The binder covers a largely helical surface of a GCN5-related N-acetyltransferase from Desulforamulus, where nonpolar side chains lie among polar and charged ones. It is a 71-residue minibinder that meets this surface mainly through its second and third helices.

Target sequence: MIIRRALQKESLQLSALALRSKKFWGYNNDFIERCCQELVLSPEYIATSQVYVLKNEQIWGFYGMSGKDSEASLDYLFIEPSKINHGYGRSLWLHAVKKATELGFNSILIDSDPNAKGFYLAMGAKQIGEVSSGSIPGRLLPLFCYTIDRFTV

Starting binder sequence: MLHEIRSREERRALFDRMTIAELIELYVEYDEELKDEGPTEEEEAALEQIHDFVMRLAREWRRASGLPPPR

In silico complex, binder last:
């Protein structure tokens, strides 16, 4: 079990994992078709952002994180449906926090799927509002902020 | 799973009738079928064609939507 940087050639495999994860939460095919364009990872995104996979024989999960100025944005965090509830989401999250810290970000923002709200609360993020979905008119996403505190032990 | 590979033009006609989600599933399914023996040159070209088609559609969607970098 390792966490490593994603390869550009893995772009569609990671996109497919994200779609399977959304379907697992009970979203129907109509919903998936509406949001799939937003979920596609490009090779360019992988090359220019912090994209990491959790891998054994197969990729079991990944995150993608970009950033501007002092704020990182956690754009993706997905676990293979059959591997949920094994602590892998937490492992990827902690890796992302470490990366954001190393890169000098002061916070991580997350436009969370409503089904993931409990996860981000458990990781110590705070809900600071809601944002409109880019893909689904009228849908609101919980907006979370995780503050990176370099002086707390 | 996939039918026999056809010409580039025949593949384009098929992809024009498919959604991005369907194309992604097609790519992964086809890539998995070819994993053990590796793709021929023509099979590699077909995989690349699916990939490029998906990326173009996604890029066009983002441009038309005025969205910032992926989140």
């Amino acid at each position: 079990m390792i966490i490593r940087r994603a390869l550009q050639k893995e772009s569609l495999q990671l996109s497919a994992l994200a779609l399977r994860s959304k379907k697992f939460w009970g979203y129907n095919n109509d919903f998936i078709e509406r949001c799939c364009q937003e979920l596609v990872l490009s090779p360019e995104y992988i090359a220019t952002s912090q994209v990491y996979v959790l891998k054994n024989e197969q990729i079991w999960g990944f995150y993608g994180m970009s950033g501007k100025d002092s704020e990182a944005s956690l754009d993706y965090l997905f676990i293979e449906p059959s591997k949920i509830n094994h602590g892998y989401g937490r492992s990827l999250w902690l890796h992302a926090v470490k990366k954001a810290t190393e890169l000098g970000f002061n916070s991580i923002l997350i436009d969370s799927d409503p089904n993931a709200k409990g996860f981000y609360l458990a990781m110590g993020a705070k809900q600071i509002g809601e944002v409109s979905s880019g893909s689904i008119p009228g849908r609101l996403l919980p907006l979370f902020c995780y503050t990176i505190d370099r002086f707390t032990v | 799973m996939l039918h026999e590979i056809r010409s580039r033009e025949e593949r384009r006609a098929l992809f024009d009738r498919m959604t991005i989600a369907e194309l992604i599933e097609l790519y992964v399914e086809y890539d998995e079928e070819l994993k053990d023996e590796g793709p021929t040159e023509e099979e590699e070209a077909a995989l690349e064609q699916i990939h490029d088609f998906v990326m173009r559609l996604a890029r066009e969607w983002r441009r038309a939507s005025g969205l910032p970098p992926p989140r």

All structures and binding changes described here are computed, not measured. Each variant makes one swap in the running best, which is at first the starting design.

Does the variant with phenylalanine in place of Tyr30 gain or lose affinity for the target? Neither; predicted affinity is unchanged, and Tyr30 stays. Neither ring makes steady contact with the target from this spot in the binder's second helix, so the hydroxyl appears dispensable.

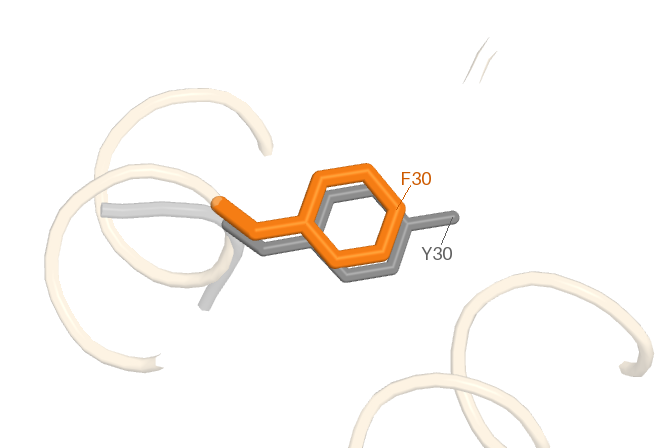
Phenylalanine (orange) in place of Tyr30 (gray), with no target residue (blue in the close-ups) near enough to draw. In every panel, a dashed line is a polar contact in that particular model; a bond that most other predictions lack is treated as absent in the text.

Does lysine in place of Arg62 reduce binding? No, modelled binding holds, and the swap is not adopted. The arginine, in the third helix, only grazes the target's Gln37, Glu38 and Val40, and lysine finds no lasting partner. The binder's Arg71 also stops resting against the target's Asp75, at no evident cost.

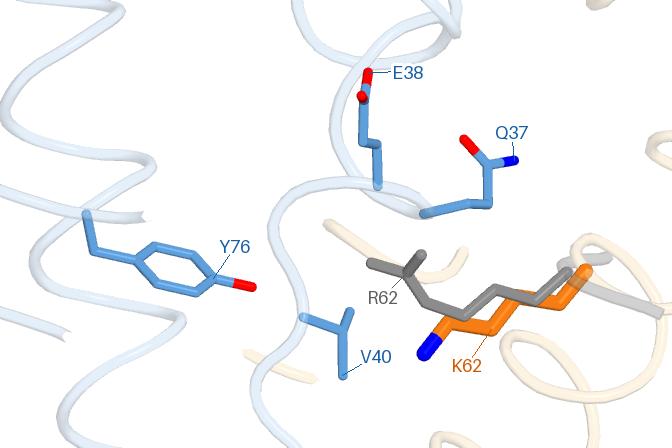
Lysine in place of Arg62, with target residues Gln37, Glu38, Val40 and Tyr76.

What happens to binding with leucine in place of Tyr27? It is predicted to fall sharply, so Tyr27 stays. The tyrosine, in the second helix, lies against the target's Leu12, whereas the leucine variant cannot be placed reliably on the target. A smaller nonpolar side chain may be a poor substitute for the broad ring.

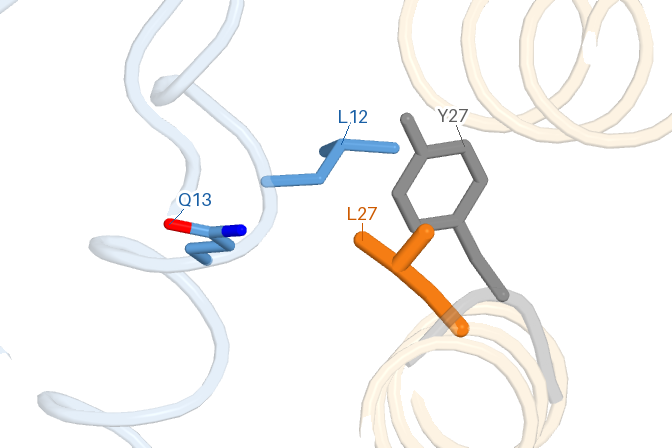
Leucine in place of Tyr27, with target residues Leu12 and Gln13.

Relative to the running best, does alanine in place of Asp31 lose or gain affinity? Neither gain nor loss is predicted, and Asp31 remains. This second-helix aspartate forms a hydrogen bond with the target's Gln13 that alanine cannot make. The bond seems to add little, perhaps because water can satisfy the same groups.

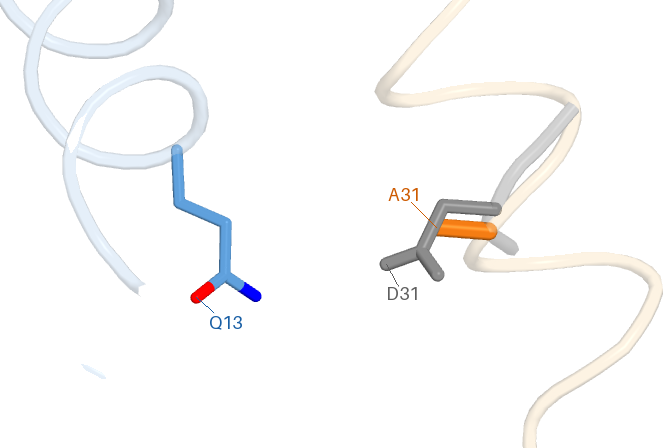
Alanine in place of Asp31, with target residue Gln13.

What does tyrosine in place of Ile20 do to affinity? It lowers predicted affinity greatly and is discarded. At the start of the second helix, tyrosine keeps isoleucine's contacts with the target's Cys36 and Gln37 and also reaches Val40. However, the binder's Val54 and Ala58 lose their hold on Val40, and its Ala21 trades contact with Cys36 for a backbone hydrogen bond to the target's Glu33. The bulky ring probably wedges its neighbours away from the surface.

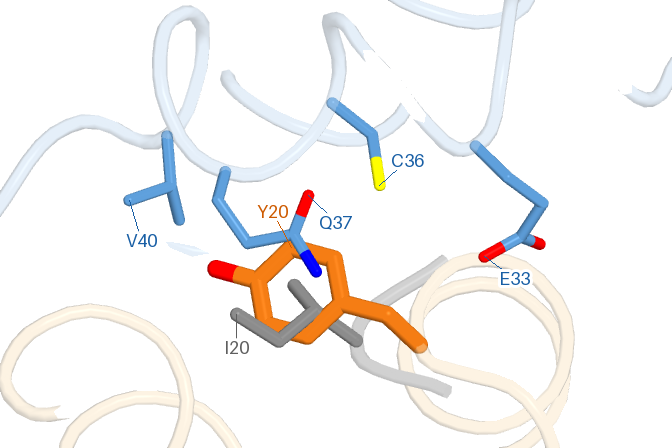
Tyrosine in place of Ile20, with target residues Glu33, Cys36, Gln37 and Val40.

Is the variant with serine in place of Asp31 a stronger binder than the running best? No, it is computed to be equivalent, so Asp31 stays. Although polar, serine loses the hydrogen bond to the target's Gln13 just as alanine does, which again suggests that the bond is optional.

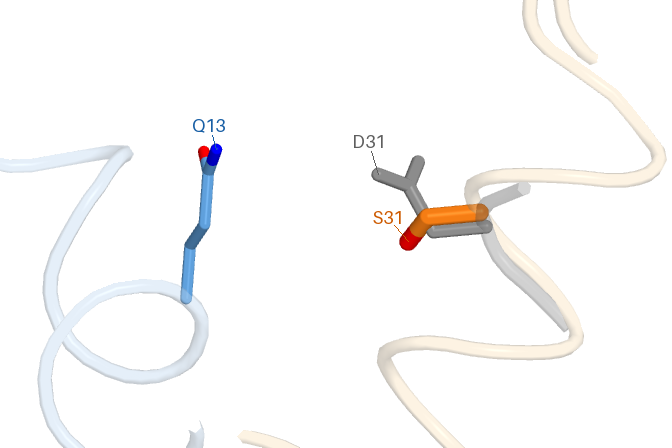
Serine in place of Asp31, with target residue Gln13.

Does the binder gain or lose affinity with valine in place of Ile20? It gains predicted affinity, and this variant becomes the running best. Valine, one carbon smaller, sits against the target's Cys36 and Gln37 just as isoleucine does, so the contacts alone do not explain the gain. Taken with the tyrosine result, it suggests a tight space that suits a compact side chain.

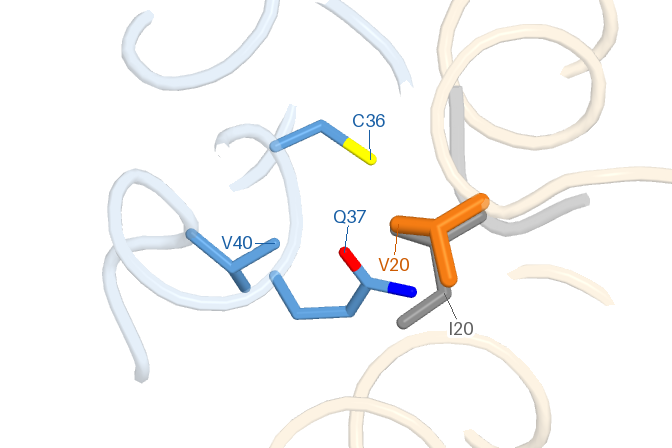
Valine in place of Ile20, with target residues Cys36, Gln37 and Val40.

Does isoleucine in place of Val54 reduce binding? No, binding is expected to hold, and the running best keeps Val54. Both side chains reach from the third helix to the target's Leu12 and Val40. The extra carbon apparently fits without adding anything useful.

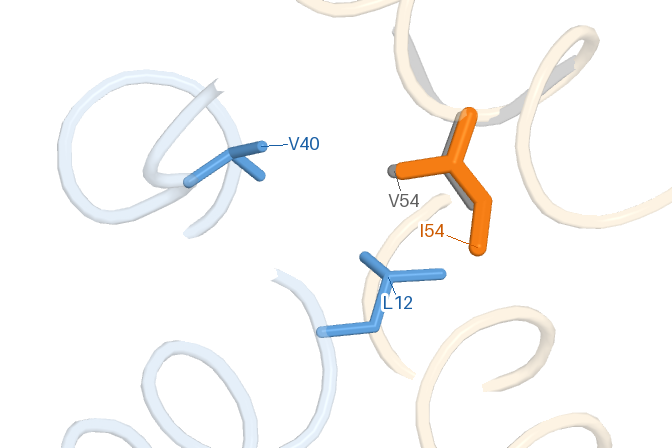
Isoleucine in place of Val54, with target residues Leu12 and Val40.

What happens to binding with serine in place of Met55? Predicted binding drops steeply, and the swap is set aside. Methionine stretches from the third helix across the target's Leu12, Val40, Ser42 and Pro43, while serine merely brushes Pro43. It is probably too short to cover this patch.

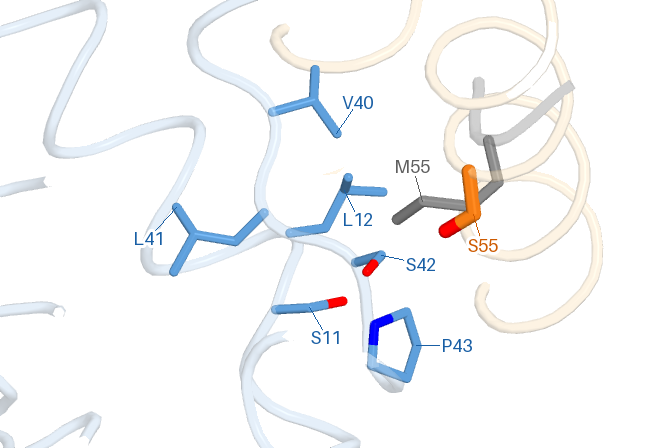
Serine in place of Met55, with target residues Ser11, Leu12 and Val40 through Pro43.

Compared with the running best, does the variant with histidine in place of Ile24 lose or gain affinity? It suffers a large predicted loss, so Ile24 stays. The isoleucine, in the second helix, nestles against the target's Ala16 and Leu19. With histidine, no trustworthy bound arrangement emerges. A rigid, polar ring plausibly suits these nonpolar partners poorly.

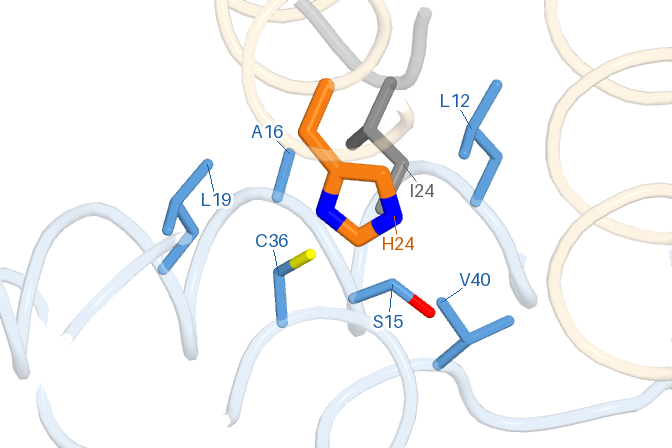
Histidine in place of Ile24, with target residues including Leu12, Ser15, Ala16 and Leu19.

What does lysine in place of Tyr27 do to affinity? It lowers computed affinity severely and is not kept. Lysine still touches the target's Leu12, but the hydrogen bonds from the binder's Asp31 to the target's Gln13 and from the binder's His51 to the target's Ser11 disappear. Since leucine also fares badly, tyrosine's shape may help seat the surrounding interface.

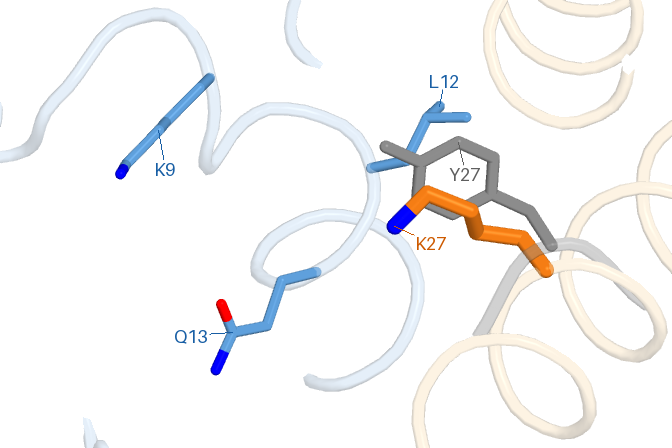
Lysine in place of Tyr27, with target residues Lys9, Leu12 and Gln13.

Is the variant with glutamine in place of Met55 a stronger binder than the running best? Yes, it is predicted to be stronger, and it becomes the running best, carrying Val20 along. Glutamine gives up methionine's contacts with the target's Leu12 and Val40, keeps those with Ser42 and Pro43, and forms a hydrogen bond to the backbone of Leu41. Its amide seems to pair similar reach with a well-placed polar group. The binder's tail may contribute too: Leu67 now meets the target's Gly134, Pro70 meets its Tyr45, and Arg71 makes a backbone hydrogen bond with its Ser66.

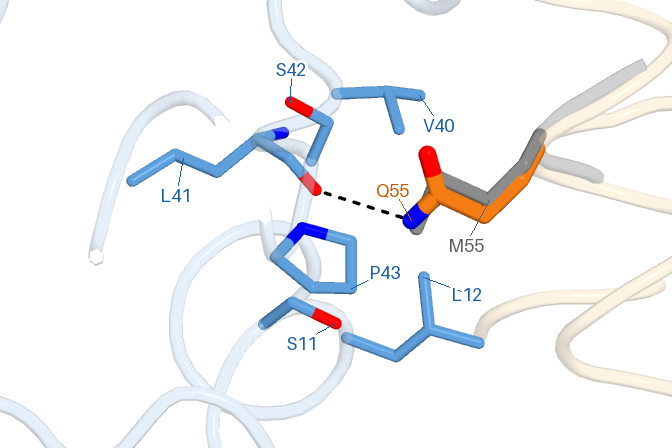
Glutamine in place of Met55, with target residues Ser11, Leu12 and Val40 through Pro43.

Is affinity gained or lost with arginine in place of Gln55? A large loss is predicted, so Gln55 stays. Whereas glutamine bonds to the backbone of the target's Leu41 and lies against Ser42 and Pro43, the arginine variant yields no dependable placement. Its extra length or positive charge may be more than the site accepts.

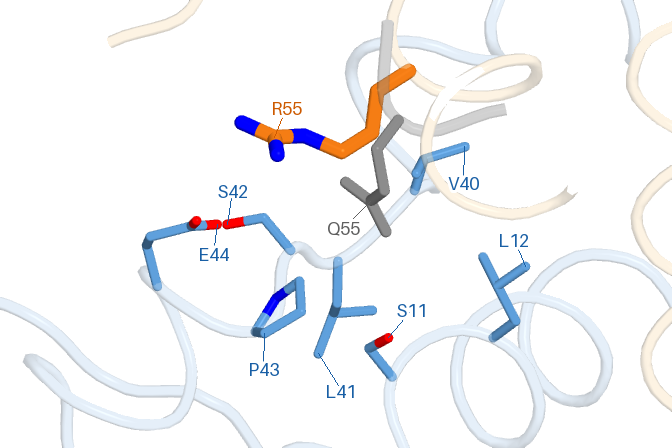
Arginine in place of Gln55, with target residues Ser11, Leu12 and Val40 through Glu44.

Does valine in place of Pro69 reduce binding? No, modelled binding holds, and Pro69 remains. Neither residue steadily engages the target from this position in the binder's tail. The backbone hydrogen bond between the binder's Arg71 and the target's Ser66 is lost, which suggests that it matters little.

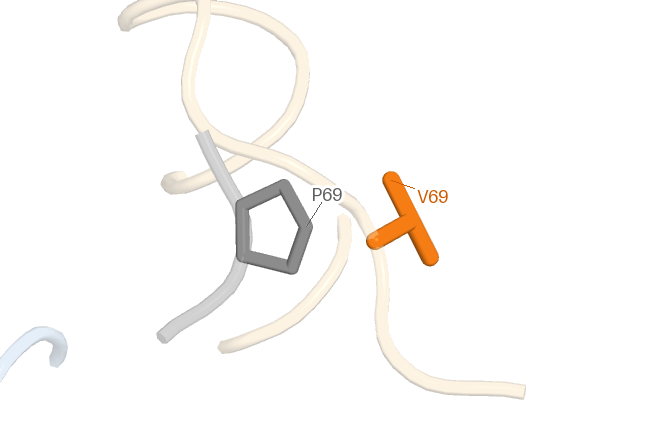
Valine in place of Pro69, with the old binder laid onto the new pose and no target residue near enough to draw.

What happens to binding with arginine in place of the binder's Glu37? It is expected to stay put, and the swap is not carried forward. This loop position has no persistent target contact before or after, which probably explains why reversing its charge makes so little difference.

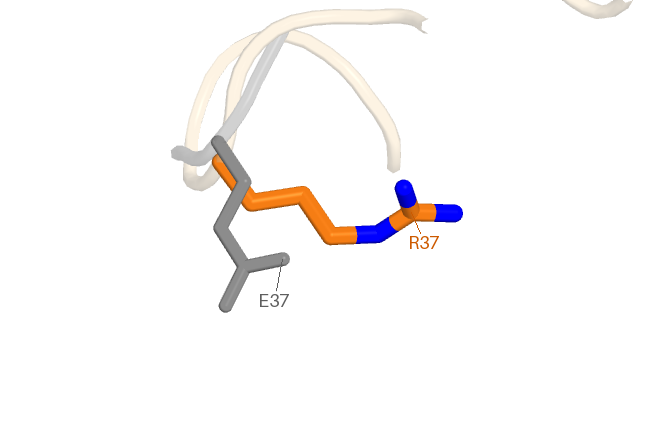
Arginine in place of Glu37, with no target residue near enough to draw.

Against the running best, does threonine in place of Val54 bring a loss or a gain in affinity? Neither is predicted, so Val54 stays. Threonine, similar in shape but polar, keeps the contact with the target's Leu12 and loses the one with Val40. Meanwhile the binder's Gln55 gains a hydrogen bond to the target's Ser11, possibly offsetting that loss.

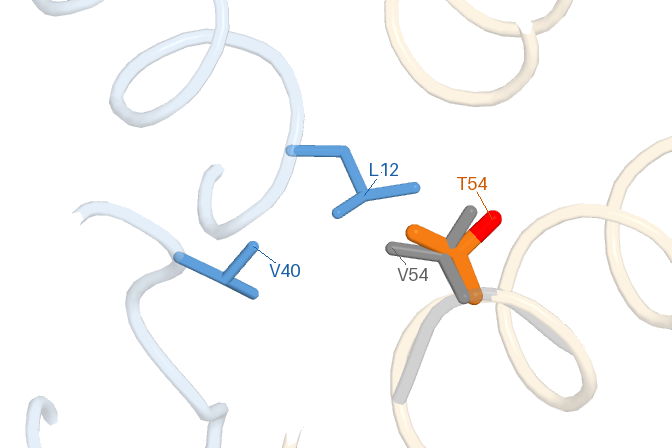
Threonine in place of Val54, with target residues Leu12 and Val40.

The best design overall carries valine in place of Ile20 and glutamine in place of Met55. It is predicted to bind better than the starting design, and its interface is modelled with confidence.

Final binder sequence: MLHEIRSREERRALFDRMTVAELIELYVEYDEELKDEGPTEEEEAALEQIHDFVQRLAREWRRASGLPPPR

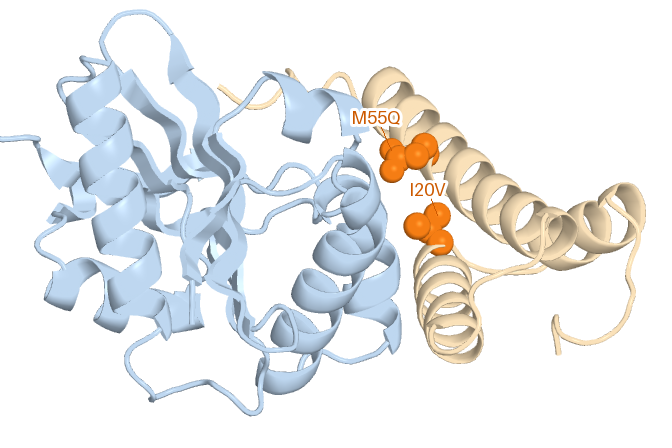
The whole final complex, with the target pale blue, the binder pale orange, and the changed side chains Val20 and Gln55 as orange spheres.

For this target, the predictions favor close-fitting side chains at binder positions 20, 24, 27 and 55. They favor a compact valine at 20 against the target's Cys36 and Gln37, a nonpolar isoleucine at 24 against Ala16 and Leu19, and a tyrosine ring at 27 over Leu12. At 55 they favor a fairly long, uncharged side chain, with glutamine the best of those tried, reaching the target's Ser42 and Pro43 and bonding to the backbone of Leu41.

Binder position 54 accepts valine, isoleucine or threonine, and the swaps tried at 30, 31, 37, 62 and 69 make little predicted difference. The predictions argue against a bulky ring at 20, histidine at 24, leucine or lysine at 27, and a side chain at 55 that is either as short as serine or long and charged like arginine.